Scientist: The surface this nanobody covers on UPF0102 protein Haur_0145, from the Terrabacteria group, is a helical face near the N-terminus, with neighbouring strands and a loop.

The target sequence is MADDRKALGRWGEQYAAEYLQQLGYQLIASGWHCRWGEIDLIAYDQATLVIIEVRTRRGTAHGSAAESLTLKKRQRLARLLQAYLQALDAAQTPWLGDYRIDAIAITLSRGQPQLEHFQAISIE

The starting binder is QLQLVESGGGLVQAGGSMRLSCAASGSIIGAAMGWHRQAPGKQRELVAAIVWSVVLEDDSVKGRFTISRDNTKNTVYLQMNSLKVEDTAVYYCARFAFNPSFEMYWGQGTQVTVSS

Structure prediction before any mutation:
Amino acid sequence: MADDRKALGRWGEQYAAEYLQQLGYQLIASGWHCRWGEIDLIAYDQATLVIIEVRTRRGTAHGSAAESLTLKKRQRLARLLQAYLQALDAAQTPWLGDYRIDAIAITLSRGQPQLEHFQAISIE
Amino acid sequence: QLQLVESGGGLVQAGGSMRLSCAASGSIIGAAMGWHRQAPGKQRELVAAIVWSVVLEDDSVKGRFTISRDNTKNTVYLQMNSLKVEDTAVYYCARFAFNPSFEMYWGQGTQVTVSS
Repeated sequence: MADDRKALGRWGEQYAAEYLQQLGYQLIASGWHCRWGEIDLIAYDQATLVIIEVRTRRGTAHGSAAESLTLKKRQRLARLLQAYLQALDAAQTPWLGDYRIDAIAITLSRGQPQLEHFQAISIE
Repeated sequence: QLQLVESGGGLVQAGGSMRLSCAASGSIIGAAMGWHRQAPGKQRELVAAIVWSVVLEDDSVKGRFTISRDNTKNTVYLQMNSLKVEDTAVYYCARFAFNPSFEMYWGQGTQVTVSS
């Protein structure tokens, strides 16, 4: 059970990474870790630094995927983004360009992945 | 346009082993590939999937089936061990479509029949 959830998550993150690369994103890191948690994917969308939350689940697509990002979860993602930016400052490679937070939801239903990409999610 | 051709199906006794192959007409490097199955009277379901070296297996086949790929031959495999009668189905190879404007590519299917 626990191993299946990890395998599903790892598969979903790699699936999302391939999707983003096909859109022309430049993948920088995966599984970036700090004391407040983990950023699933970090990439450039041209001149914009993007952190991406990836969620993968089995089951029905009915009414479950879009509302999974509560205000509390979005605020946590904002904190992780700031932690990443601070880490870049500490490494003397500060990011001075635009940045945003995306989410990718993957539902494995009827054997076909359904991927939704939510760009520039609001933290308010 | 990509074509996927499955082979290796047939009749096998319970407890036996069988290896399915899926030959692609073009490169599958970087592609997310999968095996699905459809038993009589049931909906098609994902059995196993692979993207690069990361695999996902359905709980019903975990530990018994192994998906793998050989990019130099543009081929995906499904090694099936400890076969059970409930594994009887038509098995389909698929390439997933990441872009929602494109559909998945499916093979024709190969029948696997497990007898007791």

Numbering runs sequentially along each chain, not by an antibody scheme. What does that surface offer?

Colleague: The target's helix presents Leu8, Trp11, Tyr15 and Tyr19 among polar residues such as Gln14 and Glu18, with Arg110 through Pro113 alongside. Every binding verdict here rests on an assessment of predicted structures, so both are computed, not measured.

Scientist: The binder's Val51, in CDR2, rests against target Trp11 and Gln14, and its Phe98, in CDR3, against Tyr15, Glu18, Tyr19 and Gln22. With Val51Tyr + Phe98Gln, does the binder become less sticky?

Colleague: Yes, it is predicted to be less sticky, so the start remains the incumbent, our best so far. No reliable pose emerges. Tyrosine may crowd the helix while glutamine gives up aromatic packing, but their effects can't be separated.

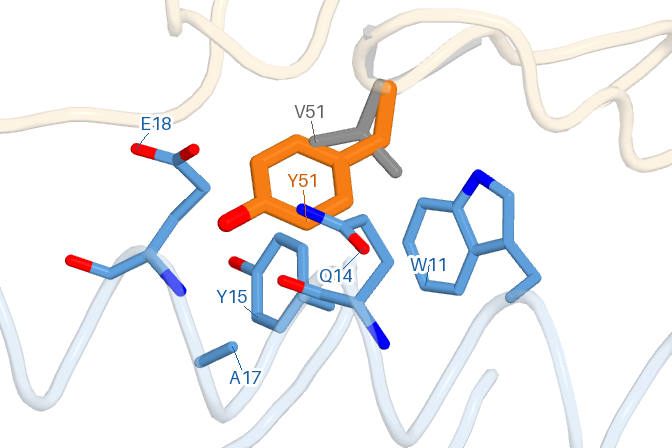
Val51Tyr overlaid on the earlier pose near target Trp11, Gln14 and Glu18, with the old side chain gray, the new one orange and target residues blue. Dashes in these pictures mark polar contacts in a single prediction; the description keeps to bonds found in a majority of the models.

Scientist: Ala32 in CDR1 contacts target Tyr15, and Ile50 in CDR2 grazes Trp11. If we swap in Ala32Leu + Ile50Tyr, does the binder hold on any differently?

Colleague: Yes, it loses hold in the prediction, and its placement becomes uncertain. Both mutations add bulk, so either might disturb the fit.

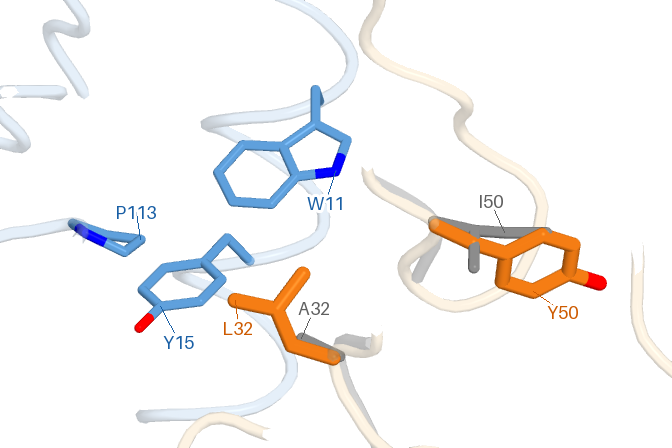
Ala32Leu + Ile50Tyr overlaid on the earlier pose, with target Trp11, Tyr15 and Pro113.

Scientist: Phe96 in CDR3 sits against target Trp11, Tyr15 and Pro113. Is binding better after Phe96Tyr, or not?

Colleague: Predicted binding is far better, and this mutant becomes the incumbent. Tyr96 meets target Tyr15, Gln112 and Pro113, and the binder's Ala97 backbone hydrogen-bonds to Gln112. In the framework, His36 moves its hydrogen bond from the backbone of target Gly111 to that of Arg110, Gln43 gains contact with Arg110, and Leu46 leaves Gly111. The added hydroxyl probably suits this polar edge while the ring preserves packing.

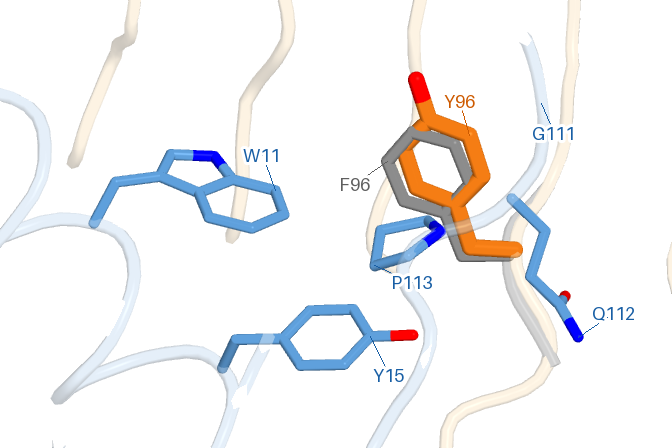
Phe96Tyr with target Trp11, Tyr15, Gln112 and Pro113.

Scientist: Binder Val51 still touches target Trp11 and Gln14, and binder Phe98 lies along the helix from Tyr15 to Gln22. How does Val51Asn + Phe98Met change affinity?

Colleague: It is expected to lower it sharply, leaving no trustworthy pose. Losing valine's nonpolar surface, phenylalanine's flat ring, or both could be responsible.

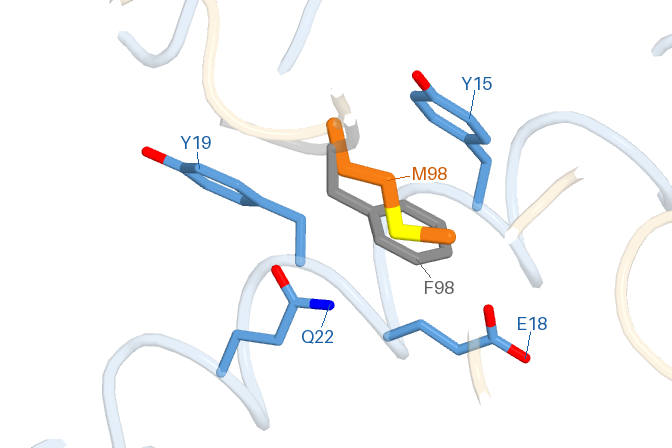
Phe98Met with target Tyr15, Glu18, Tyr19 and Gln22.

Scientist: Leu56 in CDR2 nestles against target Leu8 and Trp11. Could Leu56Lys weaken the interaction?

Colleague: Yes, the modelled interaction is much weaker, with no dependable placement. Lysine would bring charge onto a greasy patch, close to the target's similarly positive Arg58.

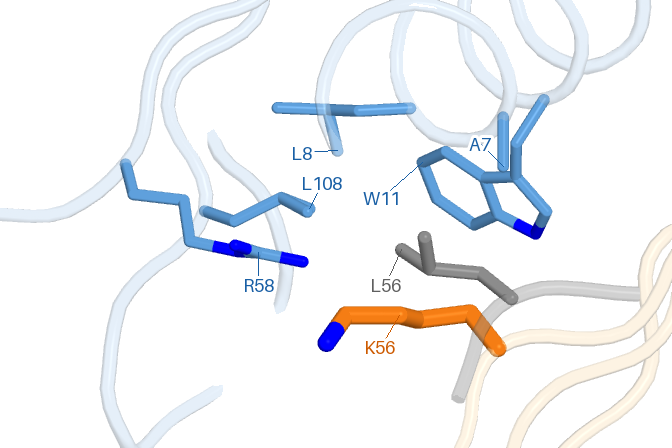
Leu56Lys with target Leu8, Trp11, Arg58 and Leu108.

Scientist: In CDR3, Tyr96 contacts target Tyr15, Gln112 and Pro113, while Asn99 only brushes Tyr19 and Leu23. Does Tyr96Asp + Asn99Met make the binder less sticky?

Colleague: Yes, far less sticky by prediction, and the pose is unresolved. Trading a packed ring for a small charged group is a plausible cause, though methionine may contribute.

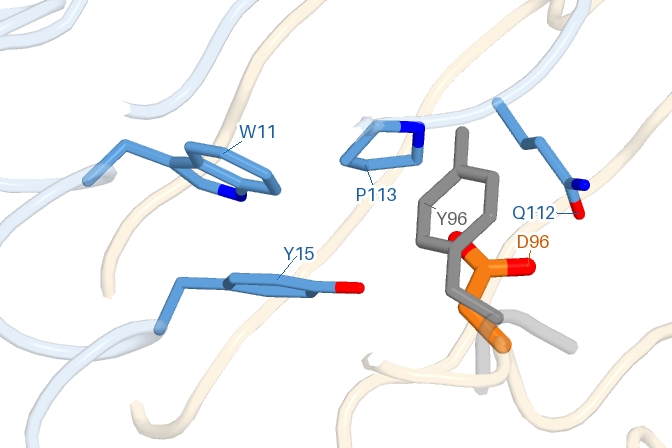
Tyr96Asp with target Trp11, Tyr15, Gln112 and Pro113.

Scientist: If Tyr96Ile alone replaces that ring beside target Tyr15, Gln112 and Pro113, does the binder hold on differently?

Colleague: Yes, it loses much of its computed hold and can't be placed with confidence. Hydrophobicity alone seems insufficient, since branched isoleucine cannot reproduce a ring's reach and flat face.

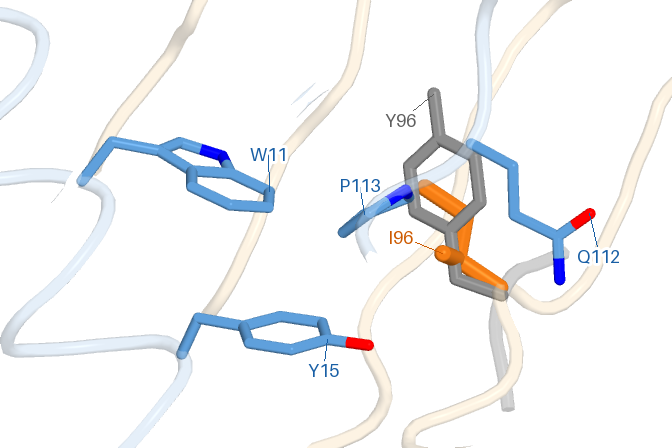
Tyr96Ile with target Trp11, Tyr15, Gln112 and Pro113.

Scientist: Trp52 in CDR2 lies against target Gln14 and Glu18, hydrogen-bonding to the latter. Is binding better after Trp52Gly, or not?

Colleague: Better, yes, as modelled, so the incumbent now carries Phe96Tyr + Trp52Gly. Gly52 makes no lasting contact, but binder Val51 now reaches target Glu18. Removing the bulky ring may let the loop settle against the helix, outweighing the lost hydrogen bond.

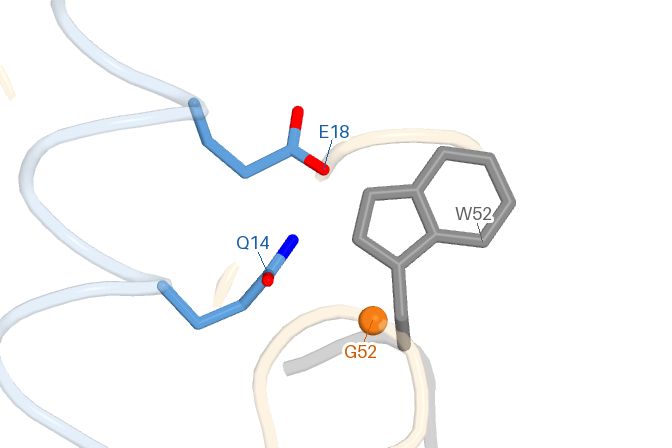
Trp52Gly with target Gln14 and Glu18.

Scientist: In this incumbent, binder Asn99 has no consistent target partner. How does Asn99Arg change affinity?

Colleague: Predicted affinity falls a long way, and the binder adopts a different pose. There Arg99 forms salt bridges with target Glu13, Glu38 and Asp40, and touches Gly31 and the like-charged Arg10. That acidic cluster may draw it into a poorer arrangement overall, so new salt bridges need not mean improvement.

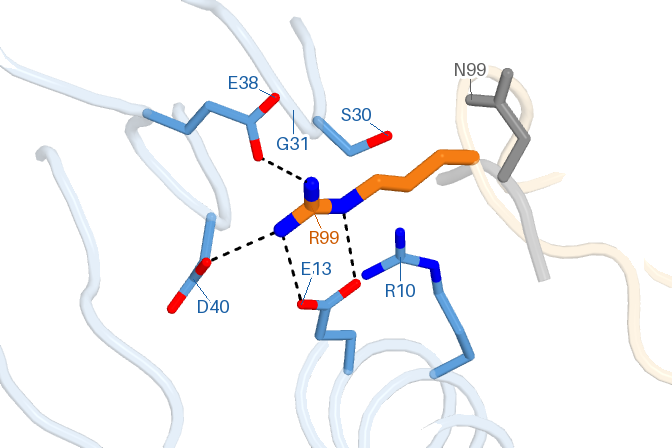
Asn99Arg, with the old binder overlaid on the new pose, near target Arg10, Glu13, Glu38 and Asp40.

Scientist: Binder Ile50 just skims target Trp11. Could Ile50Val weaken the interaction?

Colleague: Unlikely; it is predicted to stay similar, and the incumbent keeps isoleucine. Valine skims the same tryptophan, suggesting the missing methyl group does little at the interface.

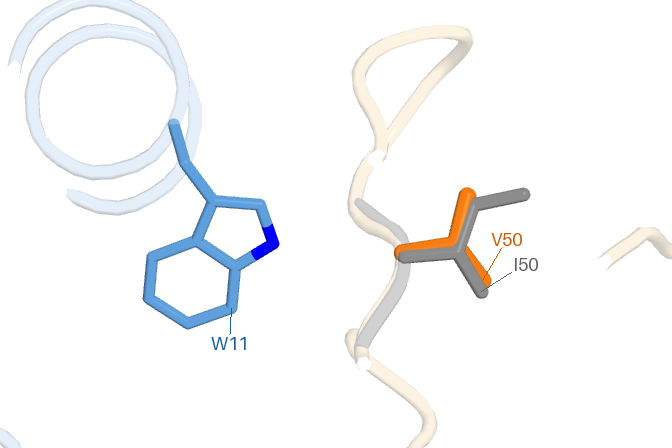
Ile50Val with target Trp11.

Scientist: In CDR3, Met104 leans on target Gln112, while Asn99 still lacks a steady partner. With Asn99Arg + Met104Asn, does the binder become less sticky?

Colleague: No, it is predicted to become stickier, and both mutations join the incumbent. Arg99 rests on target Leu23, and Asn104 hydrogen-bonds to target Gln112. Framework Leu46 and Trp106 gain contacts with target Gly111 and Gln112 respectively, while framework His36 lets go of Arg110 and Gly111, and Gln43 of Arg110. Since Asn99Arg alone fares badly, Met104Asn makes the difference in that background, perhaps by anchoring the pose. Its effect without the arginine is unknown.

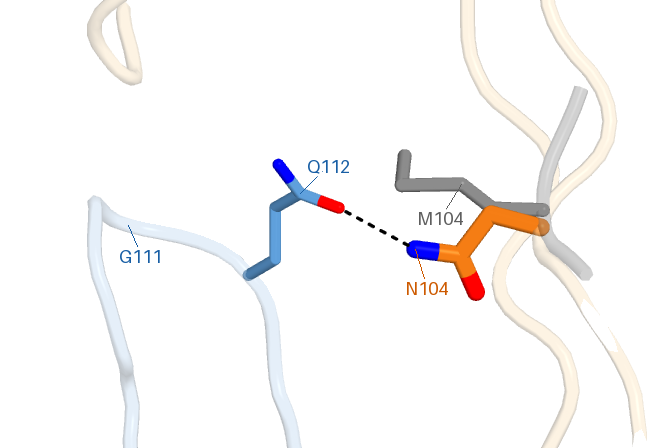
Met104Asn with target Gly111 and Gln112.

Scientist: Binder Tyr96 now sits against target Tyr15 and Pro113. If we swap in Tyr96Asn, does the hold change?

Colleague: Yes, the modelled hold is far poorer, with no convincing pose. Asparagine can hydrogen-bond, but is probably too short to replace the ring's packing.

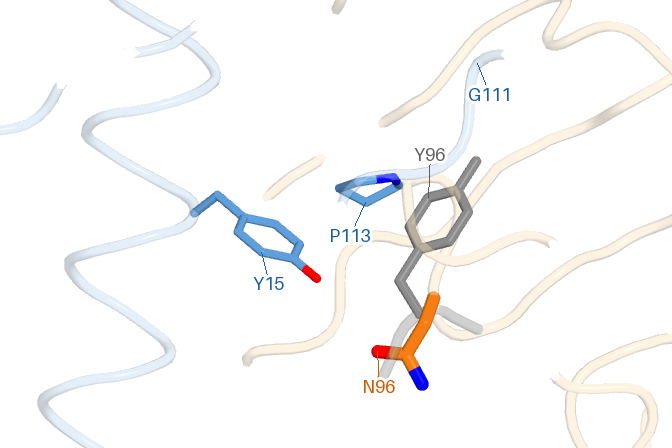
Tyr96Asn overlaid on the earlier pose, with target Tyr15, Gly111 and Pro113.

Scientist: Binder Leu56 still covers target Leu8 and Trp11. Is binding better after Leu56Asp, or not?

Colleague: It is computed to be far worse, and the docking is uncertain. With both charges faring badly here, the likely problem is lost hydrophobic packing and the cost of pulling a charged group out of water.

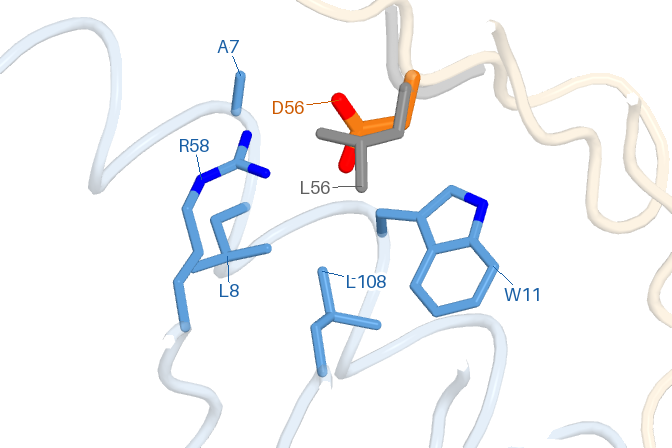
Leu56Asp overlaid on the earlier pose, with target Leu8, Trp11 and Arg58.

Scientist: Gly30 in CDR1 hardly reaches target Glu18 and Gln22. How does Gly30Arg change affinity?

Colleague: Expected affinity is about unchanged, so the incumbent stays. Arg30 touches target Gln21, and binder Arg99 picks up target Tyr19. These contacts may be too peripheral to matter.

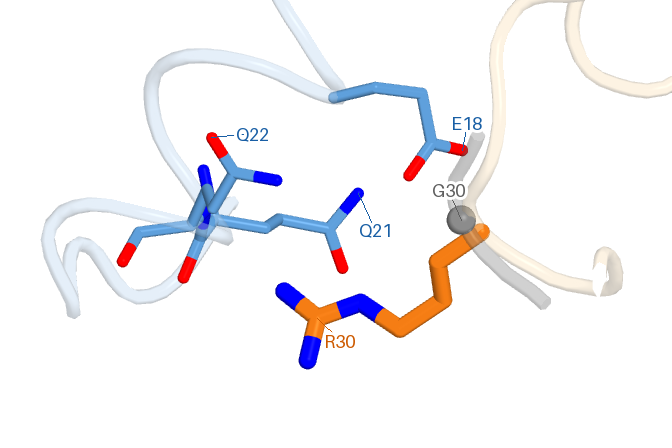
Gly30Arg with target Glu18, Gln21 and Gln22.

Scientist: Take that same lightly engaged glycine together with binder Tyr96, on target Tyr15 and Pro113. Could Gly30Tyr + Tyr96His weaken the interaction?

Colleague: Yes, the prediction is much weaker binding, without a credible pose. Histidine's smaller, more polar ring may be a poor substitute, consistent with the other replacements of Tyr96, but Gly30Tyr could share the blame.

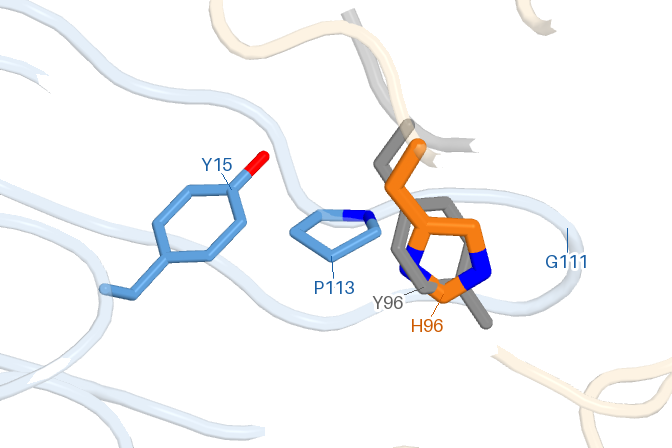
Tyr96His with target Tyr15, Gly111 and Pro113.

Scientist: Leu56Tyr puts a ring where the binder's leucine meets target Leu8 and Trp11. Is this mutant less sticky?

Colleague: Yes, far less sticky in the model. Yet Tyr56 touches target Asp4, Ala7, Leu8, Trp11 and Arg58, hydrogen-bonding to Asp4 and Arg58. Gains elsewhere include a salt bridge from binder Asp58 to target Arg58. The contacts don't explain the loss.

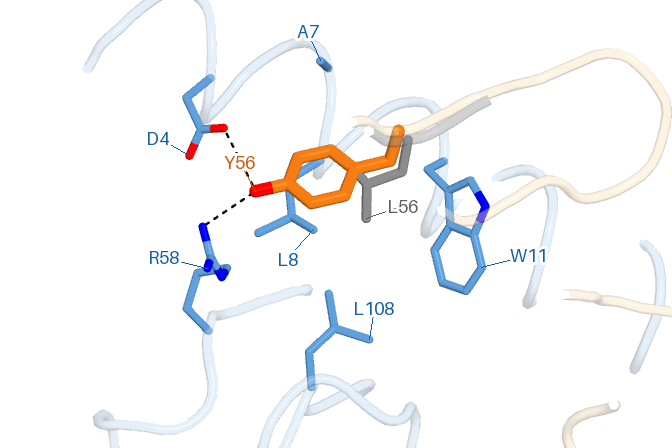
Leu56Tyr with target Asp4, Leu8, Trp11 and Arg58.

Scientist: And if Leu56Asn puts a similarly sized amide in place of that leucine on target Leu8 and Trp11, does the binder hold on differently?

Colleague: Yes, its predicted hold drops steeply. Asn56 contacts target Trp11 and Leu108 and hydrogen-bonds to Arg58, but no longer covers Leu8. Binder contacts also rearrange along target Arg110 to Gln112. Taken together, the replacements suggest this spot needs both leucine's shape and its nonpolar character.

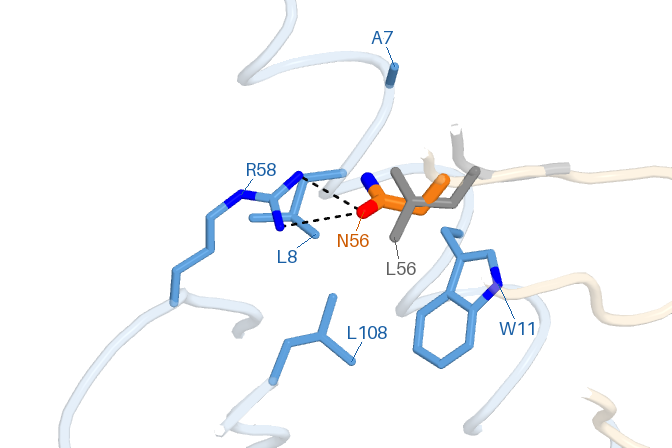
Leu56Asn with target Leu8, Trp11, Arg58 and Leu108.

Scientist: Which design comes out best overall?

Colleague: The one carrying Trp52Gly + Phe96Tyr + Asn99Arg + Met104Asn. It is predicted to bind far better than the start, with a confidently modelled interface.

Its sequence is QLQLVESGGGLVQAGGSMRLSCAASGSIIGAAMGWHRQAPGKQRELVAAIVGSVVLEDDSVKGRFTISRDNTKNTVYLQMNSLKVEDTAVYYCARYAFRPSFENYWGQGTQVTVSS

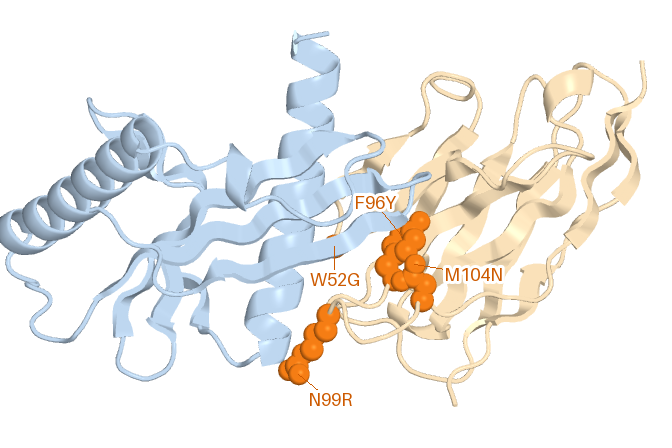
The whole final complex, with the target pale blue, the binder pale orange and side chains that differ from the start as orange spheres.

Scientist: So what does this target want from a binder?

Colleague: The predictions favor compact nonpolar side chains around target Trp11, supplied by binder Ala49, Val51, Val54 and especially Leu56, which also covers target Leu8. They strongly favor tyrosine at binder position 96, against target Tyr15 and Pro113. Binder Ala32 and Phe98 also meet Tyr15, though the case for keeping them and Val51 rests on paired mutations. Glycine is preferred to tryptophan at binder position 52, and Asn104, bonding to target Gln112, is favored in combination with Arg99.

On the binder, they argue against charged, polar or bulky replacements for Leu56, against giving up Tyr96, and against Arg99 without Asn104. Ile50Val and Gly30Arg appear tolerated but bring no clear gain. Fit against the helix seems to count for more than extra hydrogen bonds or salt bridges.